User: The target is acyl carrier protein phosphodiesterase from Dyadobacter.

Target sequence: MNFLAHLLLSGDNERVILGNYAGDFIKGRLTVERTVNWDQDYLLGLRLHRYIDSFTDAHPAVREAKKMVSRLFGKLSGIIIDIYFDYFLAKHFFEISGQDLTFYAQQMYGVIERNENFLPAEMKPMLRSMIRQDWLAGYATFEGIDLTFQRMSGRASYLEPIRYAGLELRENELFYEKCFLQFYPQLSLAADNFIRTGHS

Starting minibinder: MTEEEKKEFRKRVFRKIKQLARLQESGDIEAKIKVIKEIIEDLKKDPESREIYLLMLLAAAQGVYEKSKDEFEELIKELQ

The predicted pose of the binder on its target:
């Protein structure tokens, strides 16, 4: 999953939100020795991020979607499906969350800015761009998804092929939507249970 | 419905879909059918969102279809 799903699945605790938001940028094992003095809600968010990724990678509906995308994009299928699924989450945001996407996006930018000191320094320029360009609300449209793929394709030469991945989404939208709708309720339940059972 | 009632209604429907997903590995067909009936009654109240919730319902109810096909098909007909 990409940024929108990770934020929504964190619930309302601002430190859990921050840990999940930062998750890809905090490398290495989260051993007891390394993390003994960390904010425990922030650490829960980091662990939740990894749990969401593991649950997603193992899910049959996600594997089906990746198989379809990999015919065109090979090893890039995981990156692409994460963006496709945030598109469907954004498209159906009111039905899934009971919240307006535009309002939710502004609330999350506020949460992240208030807690910016928890972020690795390398994330701060990205946060500025995310807020300025309103990435979270942008996920709800094909135009916003095309911009997302264009931004990501410029980060490294091996990512260049994904700049056109929005065309495949449009061509096979119903197929990917069925995969998402089968998958997301199970992910949401798993994330709720992970948070409820506390720090692991 | 008011905007606030729509928000609460949709949170309730999605919560029931999660409950059905939790029951997916269960052999308790009666519990699954009960939750499916509750979702179908809710979908009658909100035609605007009916299609997307029905797709989620069909994905979560696959095992019920195999074991209680006639009852499941009757429930789905109520939405048409």

All structures and changes in binding discussed here are predictions rather than measurements. In the first trial, what do the binder mutations Ile52Pro and Tyr65Lys do?

Advisor: They are predicted to be deleterious, so the starting design remains the parent sequence. Ile52, in the binder's third helix, lies against target His92, Glu95 and Leu181, whereas proline keeps only Glu95. The reduced coverage may explain the loss, though position 65, which has no stable target contact, could matter indirectly.

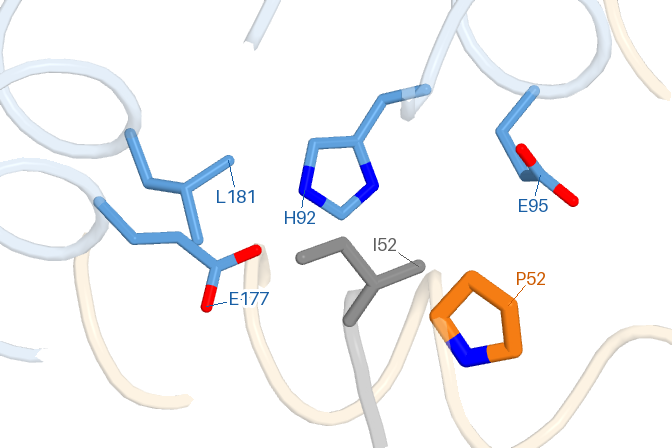
Ile52Pro near target His92, Glu95 and Leu181, with the old side chain gray, the new one orange and target residues blue. Throughout, dashed lines are the polar contacts of just the one model drawn; the description keeps to bonds found in a majority of the models.

User: What about Ile52Gln, Ala60Leu and Gln62Ser?

Advisor: This variant is superior by the score and becomes the parent sequence. Gln52 hydrogen-bonds to target His92 and still meets Glu95. Further along the third helix, Leu60 brushes target Leu181, Gln182 and Pro185, where alanine makes no lasting contact, while position 62 stays off the interface. Either the hydrogen bond or the added nonpolar surface could help.

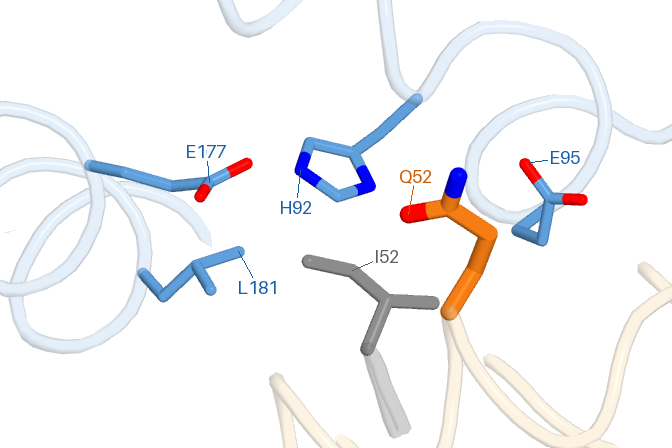
Ile52Gln beside target His92, Glu95 and Leu181.

User: How do Ala21Glu, Tyr53Lys and Leu55Arg fare?

Advisor: They bring a large predicted loss and are dropped. In the parent sequence, Ala21 of the first helix sits against target Pro185, and its backbone hydrogen-bonds to Gln186. Binder Tyr53 rests on target Glu95 and bonds to its backbone, while Leu55 grazes target His92, Glu177 and Leu181. The variant cannot be placed reliably, so it is only an inference that charges suit these sites poorly.

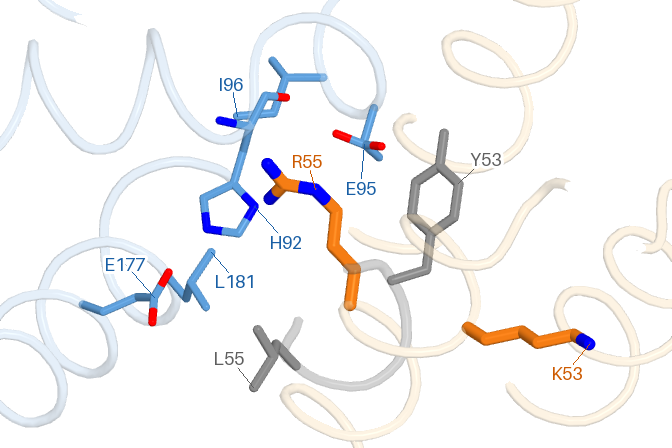
Leu55Arg and Tyr53Lys laid onto the earlier design's pose, near target His92, Glu95, Glu177 and Leu181.

User: And Gly27Asn with Leu55Phe?

Advisor: The pair is inferior by the score, and the parent sequence stands. Phe55 meets target Glu177 and Leu181 more fully than leucine does, and binder Gln24 gains a hydrogen bond to target Gln186, so the contacts do not explain the loss. Position 27 lies in a binder loop off the interface, where glycine's flexibility might matter.

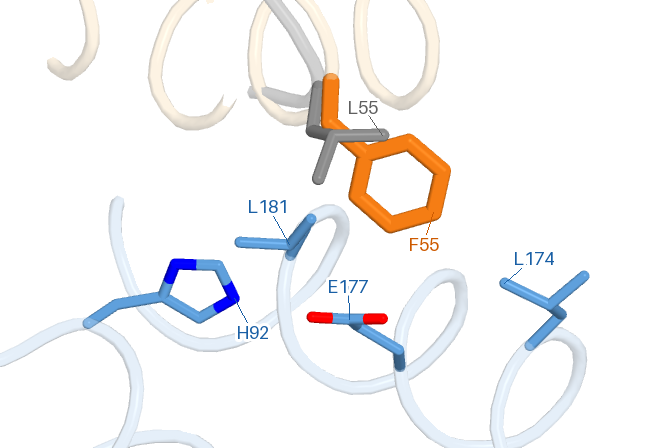
Leu55Phe among target His92, Leu174, Glu177 and Leu181.

User: What happens with Phe14Tyr and Tyr53Asn?

Advisor: They are predicted to be strongly deleterious and are not kept. Phe14, in the binder's first helix, occupies a hydrophobic patch formed by target Ile96, Tyr184 and Pro185. A hydroxyl may be costly to bury there, and asparagine may be too short to replace Tyr53 against target Glu95. With no dependable model of this complex, both remain possibilities.

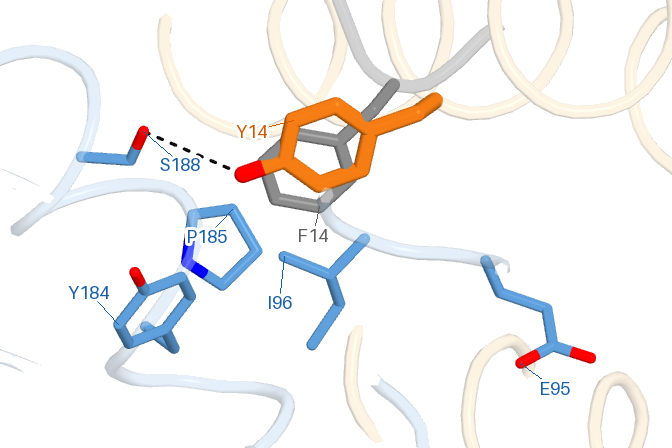
Phe14Tyr with target Ile96, Tyr184, Pro185 and Ser188.

User: What comes of Arg22Lys, Leu55Arg and Leu60Val?

Advisor: The result is a predicted loss, leaving the parent sequence unchanged. Lys22 preserves arginine's contact with target Leu189, and Val60 settles against target Pro185. Arg55 exchanges leucine's light contacts for a salt bridge to target Glu177, while binder Ala21 loses its backbone bond to target Gln186. The new charge pair may not repay what is given up.

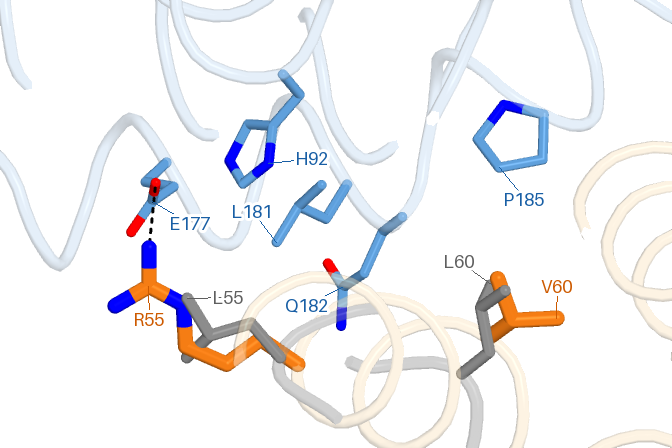
Leu55Arg and Leu60Val near target Glu177, Leu181, Gln182 and Pro185.

User: How about Lys7Tyr, Arg10Met and Glu25Asp?

Advisor: This combination is far inferior by the score and is discarded. In the parent sequence's first helix, Lys7 touches target Gly98 and Gln99, and Arg10 lies against target Phe94. Binder Glu25 is a loop residue off the interface. Arginine pairs well with aromatic rings, so removing it may hurt, but the variant's binding mode is too uncertain to show that.

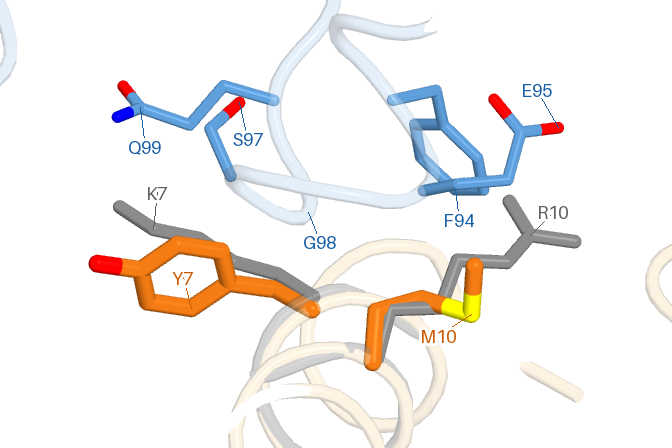
Arg10Met and Lys7Tyr beside target Phe94, Glu95, Gly98 and Gln99.

User: What do Lys11Arg and Phe14Trp do?

Advisor: They are predicted to be neutral, so the parent sequence stays. Trp14 keeps phenylalanine's hydrophobic partners and adds target Ser188, while Arg11, like lysine, only skims the target around Ser97. Binder Lys18 loses contact with target Pro185, and Gln52 its bond to target His92. The patch seems to accept a larger ring.

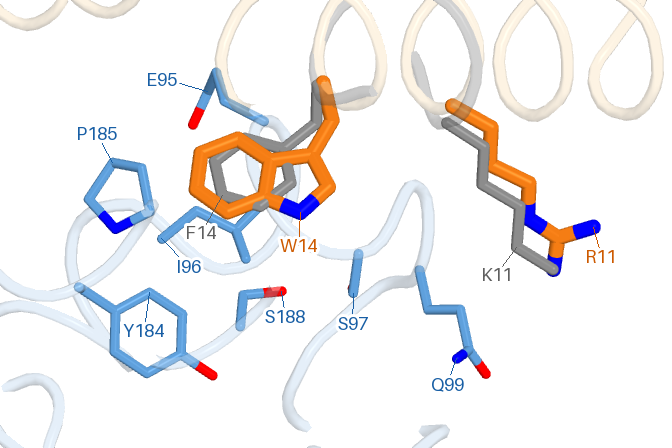
Phe14Trp and Lys11Arg with target Ile96, Ser97, Tyr184, Pro185 and Ser188.

User: And the trial of Lys7Gly with Arg50Ile?

Advisor: It gives a predicted gain, and both mutations enter the parent sequence. Gly7 has only faint contact with target Phe94 and Gly98, but binder Lys6, Arg10 and Lys11 now press against target Phe94, Glu95 and Ser97, respectively. Removing the long side chain may let the first helix settle better, although hydrogen bonds from binder Ser49 to target Glu95 and from Gln52 to target His92 disappear. Position 50 makes no lasting target contact, yet could contribute indirectly.

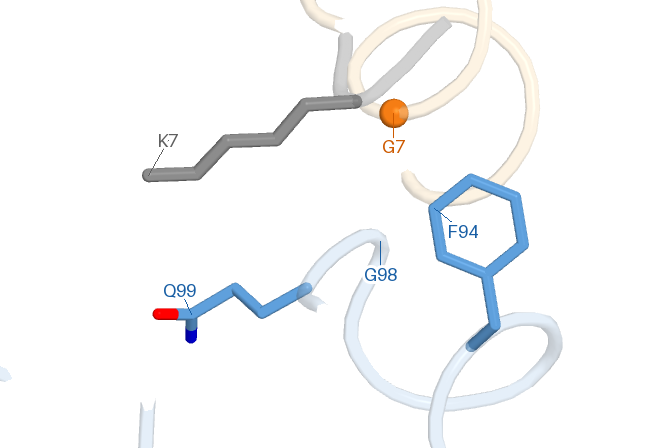
Lys7Gly near target Phe94, Gly98 and Gln99.

User: What follows from Lys11Ser and Ala21Gln?

Advisor: A large predicted loss follows, and neither is retained. No trustworthy bound arrangement emerges. Serine probably cannot reproduce Lys11's reach to target Ser97 and Gly98, and glutamine may crowd the close approach of Ala21 to target Pro185 and Gln186. Crowding would also fit the earlier Ala21Glu trial, though neither isolates that position.

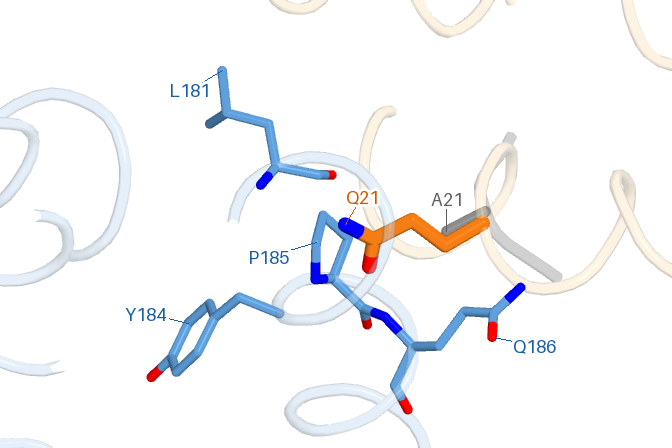
Ala21Gln laid onto the earlier design's pose, near target Pro185 and Gln186.

User: How do Arg10Lys and Ile17Val compare with the parent sequence?

Advisor: They are inferior by the score and are set aside. Lys10 still meets target Phe94 and Glu95 and adds Gly98, while Val17, also in the first helix, still touches target Pro185. Binder Leu55, however, loses its contacts with target Glu177 and Leu181. The smaller side chains may shift how the binder sits, but their own contacts offer no clear explanation.

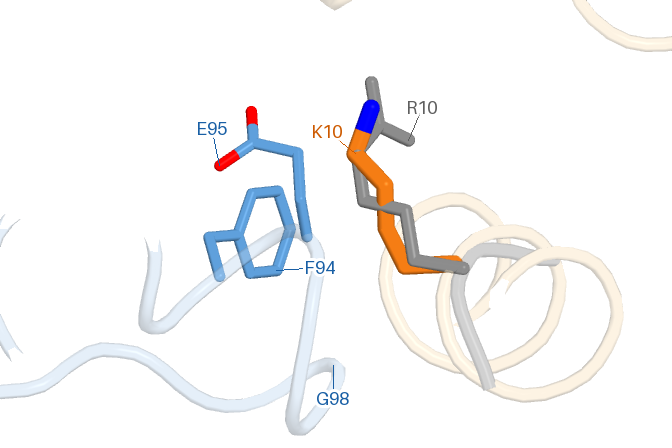
Arg10Lys beside target Phe94, Glu95 and Gly98.

User: What about Gln52Val, Tyr53Arg and Leu55Lys?

Advisor: These are predicted to be strongly deleterious, so the parent sequence holds. Val52 touches target His92 and Glu95 but cannot make the hydrogen bond that Gln52 now forms with Glu95. Arg53 keeps the bond to that residue's backbone without tyrosine's packing. Lys55 forms a salt bridge with target Glu177 and still meets Leu181. Losing the aromatic ring is a plausible cause, which the new polar contacts apparently do not offset.

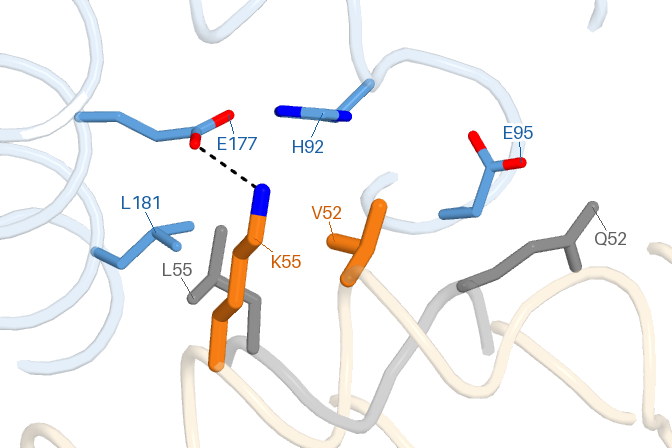
Gln52Val and Leu55Lys with target His92, Glu95, Glu177 and Leu181.

User: What is the outcome for Gln52Pro and Ala59Val?

Advisor: The pair is predicted to be beneficial and joins the parent sequence. Where Ala59 reaches only target Leu181, valine also meets Lys178 and Gln182, and binder Leu55 gains target Leu174. Pro52 stays against target Glu95 without the hydrogen bond. Since proline also appears in the first trial's predicted loss, valine's broader packing is the likelier explanation, though it is not tested alone.

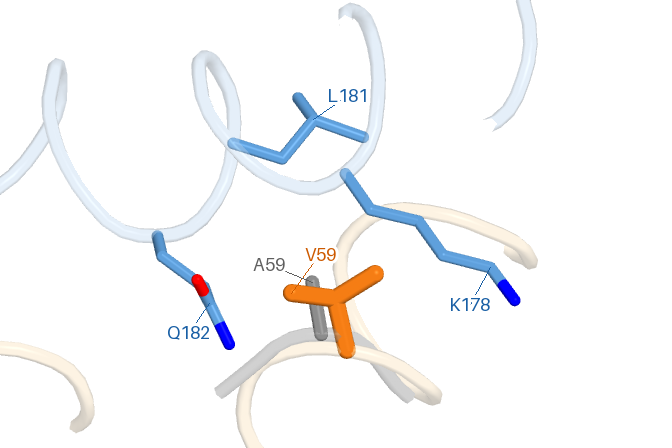
Ala59Val among target Lys178, Leu181 and Gln182.

User: And Glu3Ile, Phe14Trp and Arg22Lys?

Advisor: They are about level by the score and are not adopted. Near the binder's N-terminus, Ile3 adds only a glancing contact with target Phe94. Trp14 covers the same hydrophobic patch as phenylalanine, and Lys22 takes over from arginine against target Leu189, so the interface changes little.

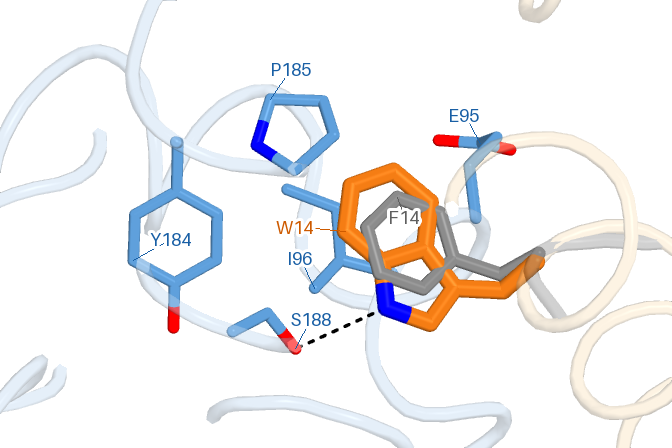
Phe14Trp near target Ile96, Tyr184 and Pro185.

User: How does Phe14Trp do alongside Gly63Asn?

Advisor: There is no clear predicted gain or loss, and the parent sequence remains. Trp14 now touches and hydrogen-bonds to target Ser188, while binder Leu55 loses target Leu174. Position 63 stays off the interface. An extra hydrogen bond need not improve predicted binding, perhaps because it replaces bonds to water.

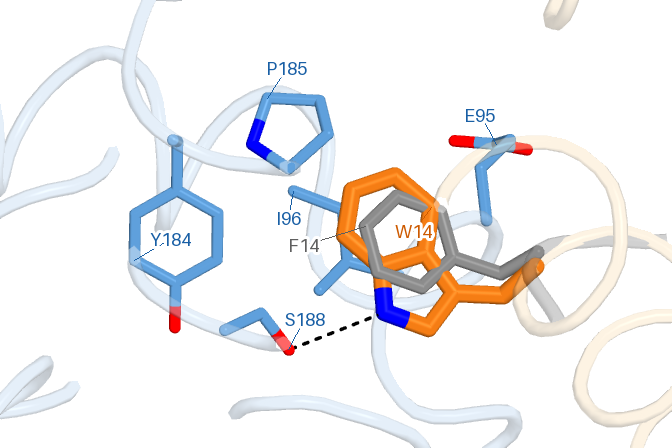
Phe14Trp with target Ile96, Tyr184, Pro185 and Ser188.

User: What do Arg22Lys and Glu74Lys change?

Advisor: They are predicted to be neutral and are not carried forward. Either long side chain at position 22 rests on target Leu189, presumably through its hydrocarbon portion. Position 74, in the binder's fourth helix, has no stable target contact with either charge.

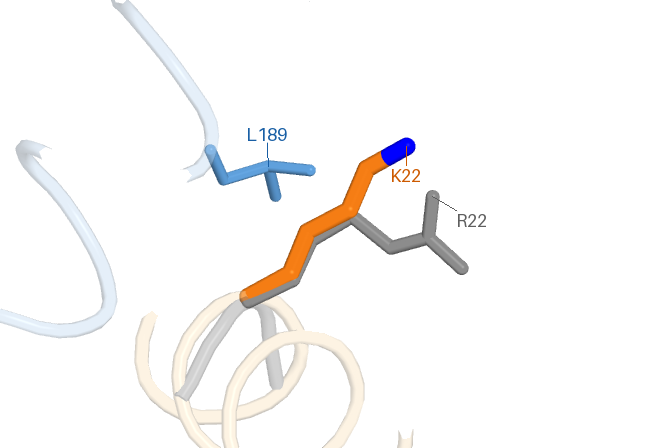
Arg22Lys beside target Leu189.

User: Which design is best overall?

Advisor: It carries Lys7Gly, Arg50Ile, Ile52Pro, Ala59Val, Ala60Leu and Gln62Ser relative to the start. It is far superior to the starting design by the score, and its interface is predicted with confidence.

Final sequence: MTEEEKGEFRKRVFRKIKQLARLQESGDIEAKIKVIKEIIEDLKKDPESIEPYLLMLLVLASGVYEKSKDEFEELIKELQ

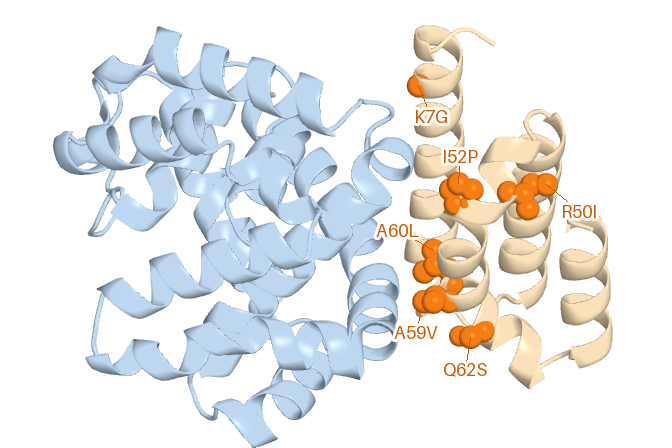
The final complex, with the target pale blue, the binder pale orange and side chains that differ from the start as orange spheres.

User: What does this target want from a binder?

Advisor: The predictions favor close packing by two helices. On the first, binder position 14 suits phenylalanine or tryptophan against target Ile96, Tyr184 and Pro185, supported by Ile17 and a small Ala21. Long basic side chains flank these: Arg10 on target Phe94 and Glu95, Lys11 on target Ser97 and Gly98, Lys18 in a salt bridge with target Asp192, and arginine or lysine at 22 on target Leu189. Glycine is accommodated at position 7.

On the third helix, the predictions favor Tyr53 for both packing and hydrogen bonding at target Glu95, with nonpolar Leu55, Met56 and Val59 around target Leu181. Position 52 is more permissive.

They argue against long polar residues at 21, replacing Arg10 or Tyr53, and charged or aromatic residues at 55, even when a salt bridge forms. Each of those changes appears only alongside other mutations, so these cautions are inferences from recurring predicted losses.